The target is a PPOX class F420-dependent oxidoreductase: MAVKLTDEQAKLLRDAKSFIHLATINKDGSPQVSPVWVDFDGTNVVINSEQKRRKVRNMKRDPRVSFSVQDPANPYHYVEIRGRVIEITPNGGFEGIDRLAKKYMGVDKYPGNQPGDVRVIIKIEPEHITGMG

The starting antibody Fv, with each chain numbered sequentially (H: marks heavy-chain residues, L: light-chain residues, and target residues have no prefix): VH: QVQLQQPGAELVKPGASVKLSCKASGYNFTYNMMHWVKQRPGRGLEWIGRIIPQDGDTAYNEKFKSKATLQVDKPSSTAYMQLSSLTSEDSAVYYCARIGPPEDDAATYWGQGTTLTVSS VL: QAVVTQESALTTSPGETVTLTCRSSTGAVTMANYANWVQEKPDHLFTGLIGGTSSRNPGVPARFSGSLIGDKAALTITGGQTEDEAIYFCALWYDNHYVFGGGTKLTVL

Here is the predicted structure of the unmutated complex.
Amino acid sequence: MAVKLTDEQAKLLRDAKSFIHLATINKDGSPQVSPVWVDFDGTNVVINSEQKRRKVRNMKRDPRVSFSVQDPANPYHYVEIRGRVIEITPNGGFEGIDRLAKKYMGVDKYPGNQPGDVRVIIKIEPEHITGMG
Amino acid sequence: QVQLQQPGAELVKPGASVKLSCKASGYNFTYNMMHWVKQRPGRGLEWIGRIIPQDGDTAYNEKFKSKATLQVDKPSSTAYMQLSSLTSEDSAVYYCARIGPPEDDAATYWGQGTTLTVSS
Amino acid sequence: QAVVTQESALTTSPGETVTLTCRSSTGAVTMANYANWVQEKPDHLFTGLIGGTSSRNPGVPARFSGSLIGDKAALTITGGQTEDEAIYFCALWYDNHYVFGGGTKLTVL
């Protein structure tokens, strides 16, 4: 069941230079956790990755995800979200990582792409939200 | 195997300009940010600036904004830093460094440094 | 202008664990500061150790680890060795540029 973020929770994902610590499910059921840049489109959590990454393969196989995110300005202010991947698309993927690079690095073009990379936009529908602060 | 090759030394006169080179190999030069760093004896490291070879975008430490100019030659995978109006304060070791982006390859590689001596 | 502060000197012994810290004048160090650790050995030999706070460079021994501890970035050497005697610099990213710390001289006795 989809749930709505408060304005403060949405700002933490959209505006702050926060990292989500994204948990995905490996093939054998064990967890994988990694720090990831994040955005918010008004409804869903938005992340960007390269299609060959383990987290992307995990999310394609099993859409269940969870993450925490701390406010970079206040480490006692955080949000935990359990969610479900509802979209993985290459459409607009390179533009998406460039937008995140502008937010997080202050540059117009993401300086980490390699020839042959395929960037994907991943949308996560929040199902359960908890937090502090 | 990532390598950043710099000339070992340059000797120049006060008031002149010099163009220091950094030839990259073993990674995708065009899509990776290159940084330049100054080290003087007994003084830690000073970040000079960085350049993104893909579009030539630069940012500079204010202290070096009128001193340093960063450029690249993409076909040769070579980064350049020009230092102008040289004084004895510019005598230092200058490094190029590829400091990786956090979302992908965060690995950091340094050149061996060029020792610049400004002497009459 | 942000200032990045490191211990000026630390002493350890072979086999001991030592932690070097990296503090920001602007507040707590976060993942968005992309803490970077480099080792300088004699003759200006620089070796990148850690990038993006915790990512070990290829070929760097497993005894080196990076993390955030409290409000600082940290480099931990677990089971230090005599060849780890060196100067260690951290660098923190601030929007579009890096600022280096003053360096920590690690002595291994």

All structures and binding outcomes here come from computation, not from experiment.

What does H:N32S do in CDR-H1?

Prediction: The mutation is predicted to be advantageous, and it is carried forward. The asparagine only grazes P111 and Q114, whereas the serine's backbone hydrogen-bonds to the backbone of P111. Next door, H:Y31 trades its backbone bond with G112 for one with Q114. Since the new bonds come from the main chain, the smaller residue probably helps by letting the two loops settle together.

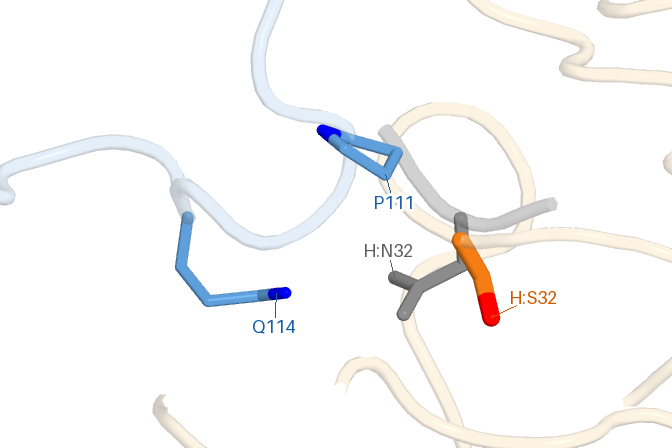
H:N32S beside P111 and Q114, with the old side chain in gray, the new one in orange and target residues in blue. Only one of the repeated predictions is pictured each time, with dashes for its possible hydrogen bonds; the text follows the consensus of the predictions, so the two can differ.

What happens when L:Y34F removes a hydroxyl from CDR-L1?

Prediction: This change is expected to be advantageous, and it joins the best design so far. The tyrosine rests against F19 and hydrogen-bonds to W37 and the backbone of Y104. Phenylalanine gives up those bonds but lies against F19, Y104 and M105. This largely hydrophobic patch seems to value close packing above a polar group, which must shed water to be buried.

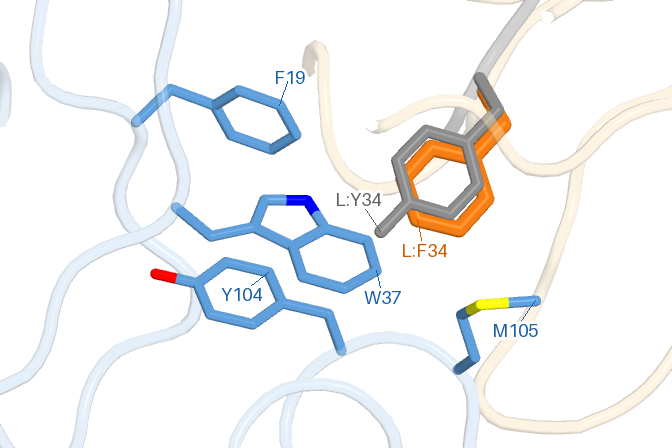
L:Y34F among F19, W37, Y104 and M105.

How do H:Y31H and L:F34L fare together?

Prediction: The pair is predicted to be severely damaging and is dropped. Histidine at H:31 hydrogen-bonds to the backbone of N113 but loses the tyrosine's contacts with Q114 and P115. Leucine at L:34 only brushes F19 and no longer reaches Y104 or M105. Both side chains shrink and cover less of the target, so either could be responsible.

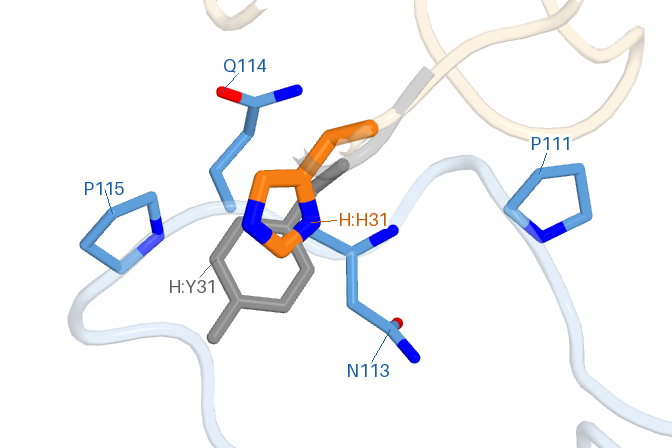
H:Y31H near P111, N113, Q114 and P115.

What about L:T30G with L:M31E, neighbors in CDR-L1?

Prediction: Together they are advantageous in the model, and both stay. Glycine gives up the threonine's contact with P72. Glutamate keeps the methionine's contact with F19, leaves P35, and lies against H21, forming a hydrogen bond with it. A carboxylate is a natural partner for histidine, which makes that bond a plausible source of the gain, though the glycine may also contribute.

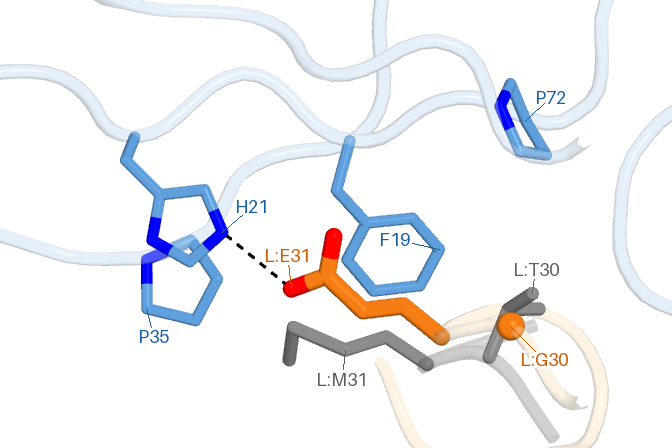
L:M31E and L:T30G with F19, H21, P35 and P72.

How does CDR-H3 respond to H:P101I?

Prediction: The mutation is predicted to be tolerated, with no clear gain, so proline remains. Isoleucine keeps the contacts with Y110 and G112 and adds M105 and P111. The backbones of H:P102 and H:E103 now bond to Y110, but H:D104 loses its side-chain contacts with Y110 and its salt bridge to R119. The gains and losses may simply cancel.

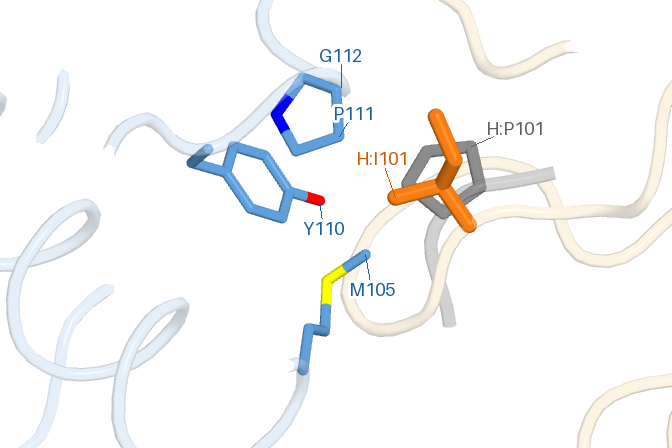
H:P101I against M105, Y110, P111 and G112.

What if H:P101I comes with H:A106T, L:E31M and L:F34Y?

Prediction: The modelled effect is severely damaging, and the variant is discarded. Isoleucine behaves as it did alone, and neither residue at H:106 makes a lasting contact. Methionine at L:31 swaps H21 for P35, while tyrosine at L:34 bonds to W37 but leaves Y104 and M105. These light-chain reversals undo parts of earlier gains and are the likeliest causes, although an indirect effect of H:A106T cannot be excluded.

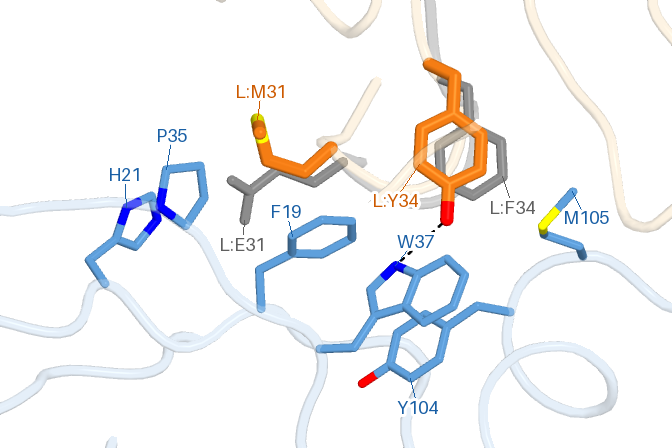
L:F34Y and L:E31M with F19, H21, P35, W37, Y104 and M105.

What comes of combining H:Y31F, H:I52L, H:D104R and L:A32G?

Prediction: This set is predicted to be severely damaging, and none of it is kept. The model cannot place the antibody reliably, so the new contacts are unknown. Beforehand, H:Y31 meets N113 through P115, H:I52 touches V107 and P111, and L:A32 touches K17. H:D104 forms salt bridges with R53 and R119 and bonds to Y110. An arginine facing those arginines should be repelled, making the charge reversal the leading suspect, but it is not tested alone.

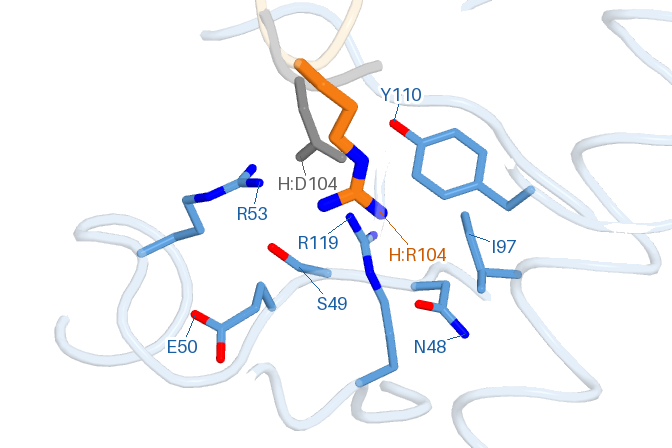
H:D104R, with the variant laid onto the earlier design's pose, near N48, S49, E50, R53, I97, Y110 and R119.

What does H:S32N do on its own?

Prediction: Restoring asparagine is computed to be damaging, so serine stays. The backbone bond to P111 disappears, leaving only faint contact with P111, N113 and Q114, and H:D104 loses its backbone bond to Y110. This mirrors the first variant and supports the idea that the bond to P111 matters.

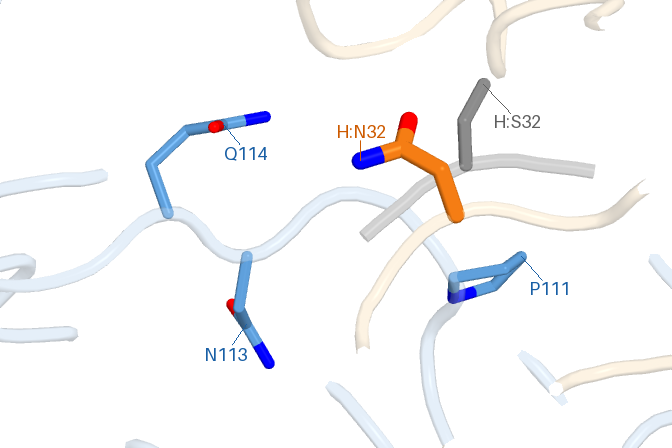
H:S32N beside P111, N113 and Q114.

How does a negative charge from L:N96D sit in CDR-L3?

Prediction: The model finds it damaging, and asparagine is retained. Both residues merely skim M105 and G106, so the local contacts do not explain the result. Farther away, H:P101 loses G112 and H:D104 loses its backbone bond to Y110, which may point to an indirect effect.

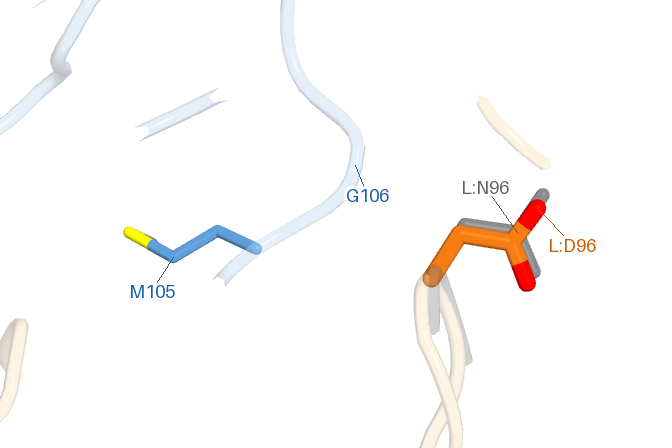
L:N96D near M105 and G106.

What happens with H:S32N, H:D55T, H:P101I and L:W93Y all at once?

Prediction: The combination is predicted to be advantageous and becomes the best design so far. Tyrosine at L:93 keeps the tryptophan's contact with M105 and adds a hydrogen bond to its backbone. In CDR-H2, threonine rests against K109, which the aspartate scarcely reached. Isoleucine at H:101 spans M105, Y110 and P111.

This time asparagine at H:32 keeps the backbone bond to P111, suggesting that the bond matters more than which residue makes it. No single mutation can claim the gain, but the lesson is useful: changes that are neutral or harmful alone can belong to a better combination.

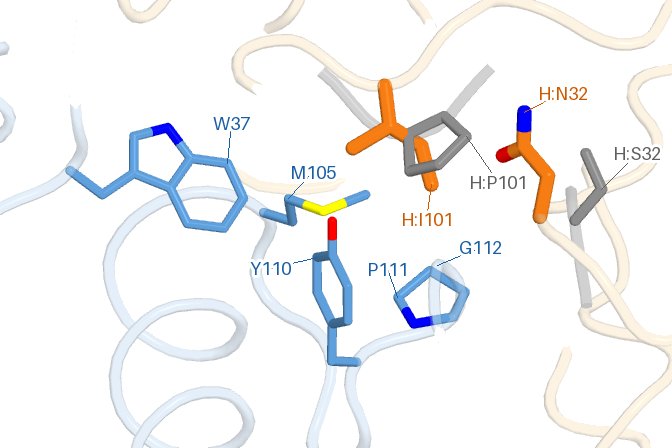
H:P101I and H:S32N with W37, M105, Y110, P111 and G112.

What does L:Y93R do at the position facing M105?

Prediction: A severely damaging effect is expected, and tyrosine stays. The variant yields no dependable binding arrangement to compare with the tyrosine's packing and hydrogen bond at M105. A flexible, charged side chain is probably a poor substitute for an aromatic ring against methionine.

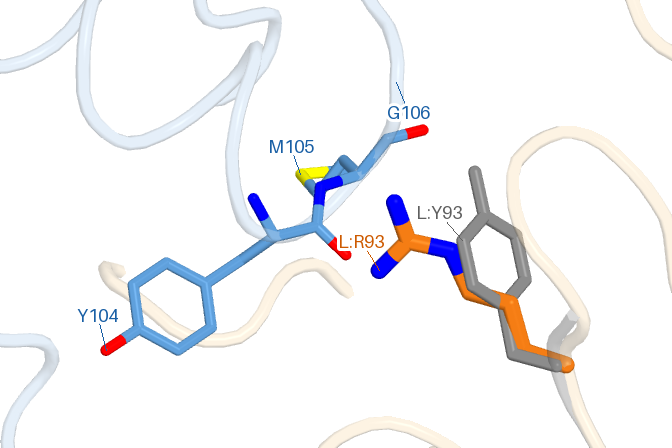
L:Y93R, with the variant laid onto the earlier design's pose, beside Y104, M105 and G106.

And L:E31F, which puts a ring beside F19 and H21?

Prediction: It is predicted to be damaging and is left out. Phenylalanine touches both residues, as glutamate does, but cannot make the hydrogen bond to H21. H:P102 also loses F19, although H:D104 regains its salt bridge with R119. Together with the methionine variants, this suggests that L:31 benefits from a polar partner for H21.

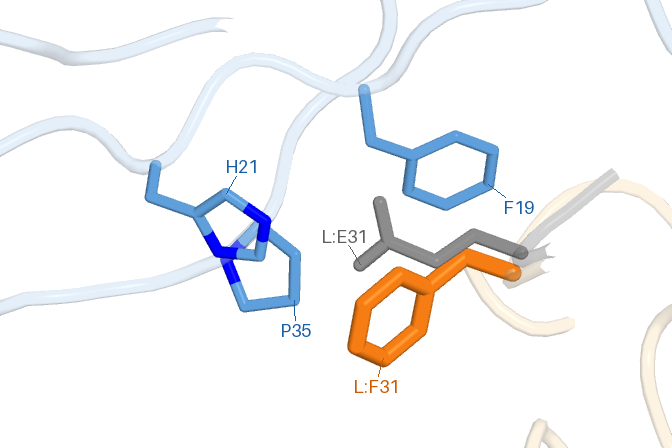
L:E31F with F19, H21 and P35.

How does a variant with H:I101F, H:E103D, L:F34Y and L:Y93W fare?

Prediction: It comes out as severely damaging in the model and is set aside. Phenylalanine at H:101 exchanges Y110 for G112. The shorter aspartate at H:103 finds a salt bridge with R119 but loses the glutamate's contacts with V36, W37 and R53. Tyrosine at L:34 again leaves Y104 and M105, and tryptophan at L:93 only skims them, with no bond to the M105 backbone. Any of these losses could contribute.

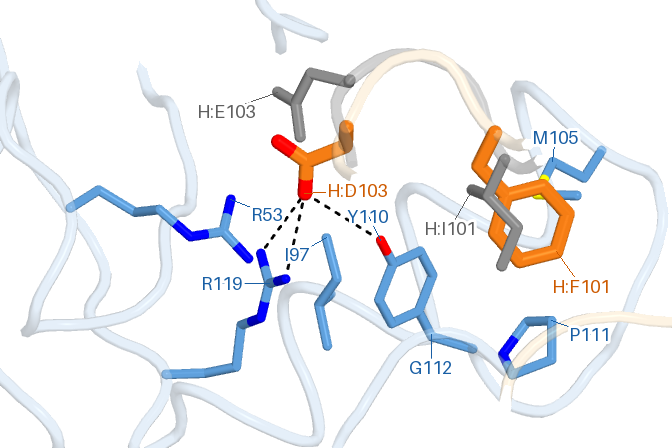
H:E103D and H:I101F with R53, I97, M105, Y110, P111, G112 and R119.

What about just H:I101F and L:Y93W?

Prediction: This pair, too, is predicted to be severely damaging, so the best design so far stands. Phenylalanine keeps the isoleucine's partners and adds G112, while tryptophan touches M105 without bonding to its backbone. H:E103 shifts from V36 to Y110. The missing bond or crowding between bulkier rings around M105 could be responsible. Either way, a large loss does not require the previous variant's other mutations.

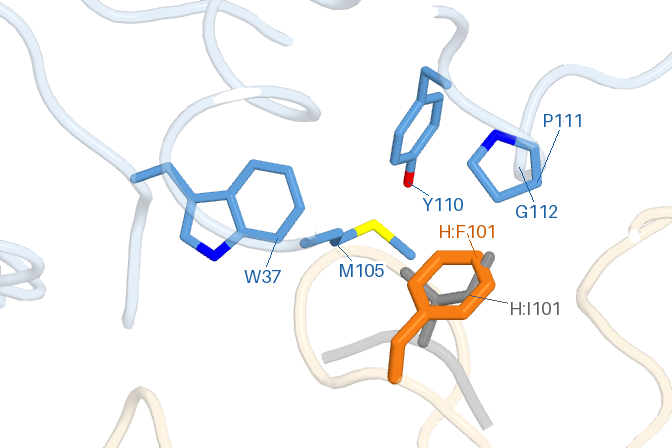
H:I101F with W37, M105, Y110, P111 and G112.

What does the larger side chain of H:M33W do in CDR-H1?

Prediction: The mutation is computed to be severely damaging, and methionine is kept. Tryptophan adds M105 and V107 to the methionine's contact with P111. However, H:N32 loses its backbone bond to P111, H:I52 loses V107, and H:Y31 moves from G112 to P115. The ring appears to gain its contacts by displacing its neighbors.

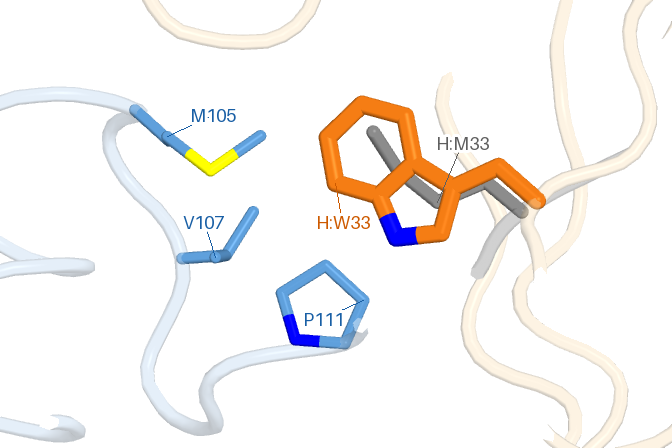
H:M33W against M105, V107 and P111.

The best design overall carries H:D55T, H:P101I, L:T30G, L:M31E, L:Y34F and L:W93Y, with H:32 back at asparagine. It is predicted to bind far better than the start, and its interface is modelled with confidence.

Its sequence is: VH: QVQLQQPGAELVKPGASVKLSCKASGYNFTYNMMHWVKQRPGRGLEWIGRIIPQTGDTAYNEKFKSKATLQVDKPSSTAYMQLSSLTSEDSAVYYCARIGIPEDDAATYWGQGTTLTVSS VL: QAVVTQESALTTSPGETVTLTCRSSTGAVGEANFANWVQEKPDHLFTGLIGGTSSRNPGVPARFSGSLIGDKAALTITGGQTEDEAIYFCALYYDNHYVFGGGTKLTVL

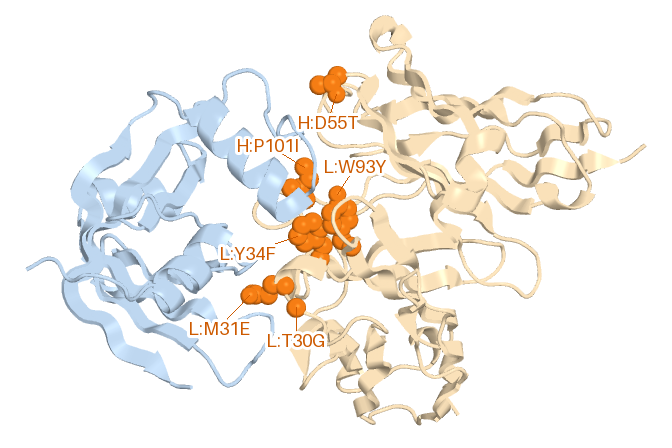
The whole final complex, with the target in pale blue, the binder in pale orange and the side chains that differ from the start as orange spheres.

So what does this target want? Around F19, Y104 and M105, the predictions favor well-fitted aromatic rings: phenylalanine at L:34, and tyrosine at L:93, where it can bond to the M105 backbone. Along the loop from V107 to Q114, they favor a backbone bond from H:32 to P111, supported by tyrosine at H:31 and moderately sized hydrophobic residues at H:33, H:52 and H:101. The favored design also places acidic side chains where they have partners: L:E31 at H21, L:D95 at K17, H:E103 at the W37 backbone, and H:D104 at R53 and Y110.

The predictions argue against tryptophan at H:33, arginine at L:93, aspartate at L:96, and hydrophobic replacements for L:E31. Phenylalanine at H:101, leucine at L:34 and a positive charge at H:104 also look risky, though each is seen only alongside other mutations.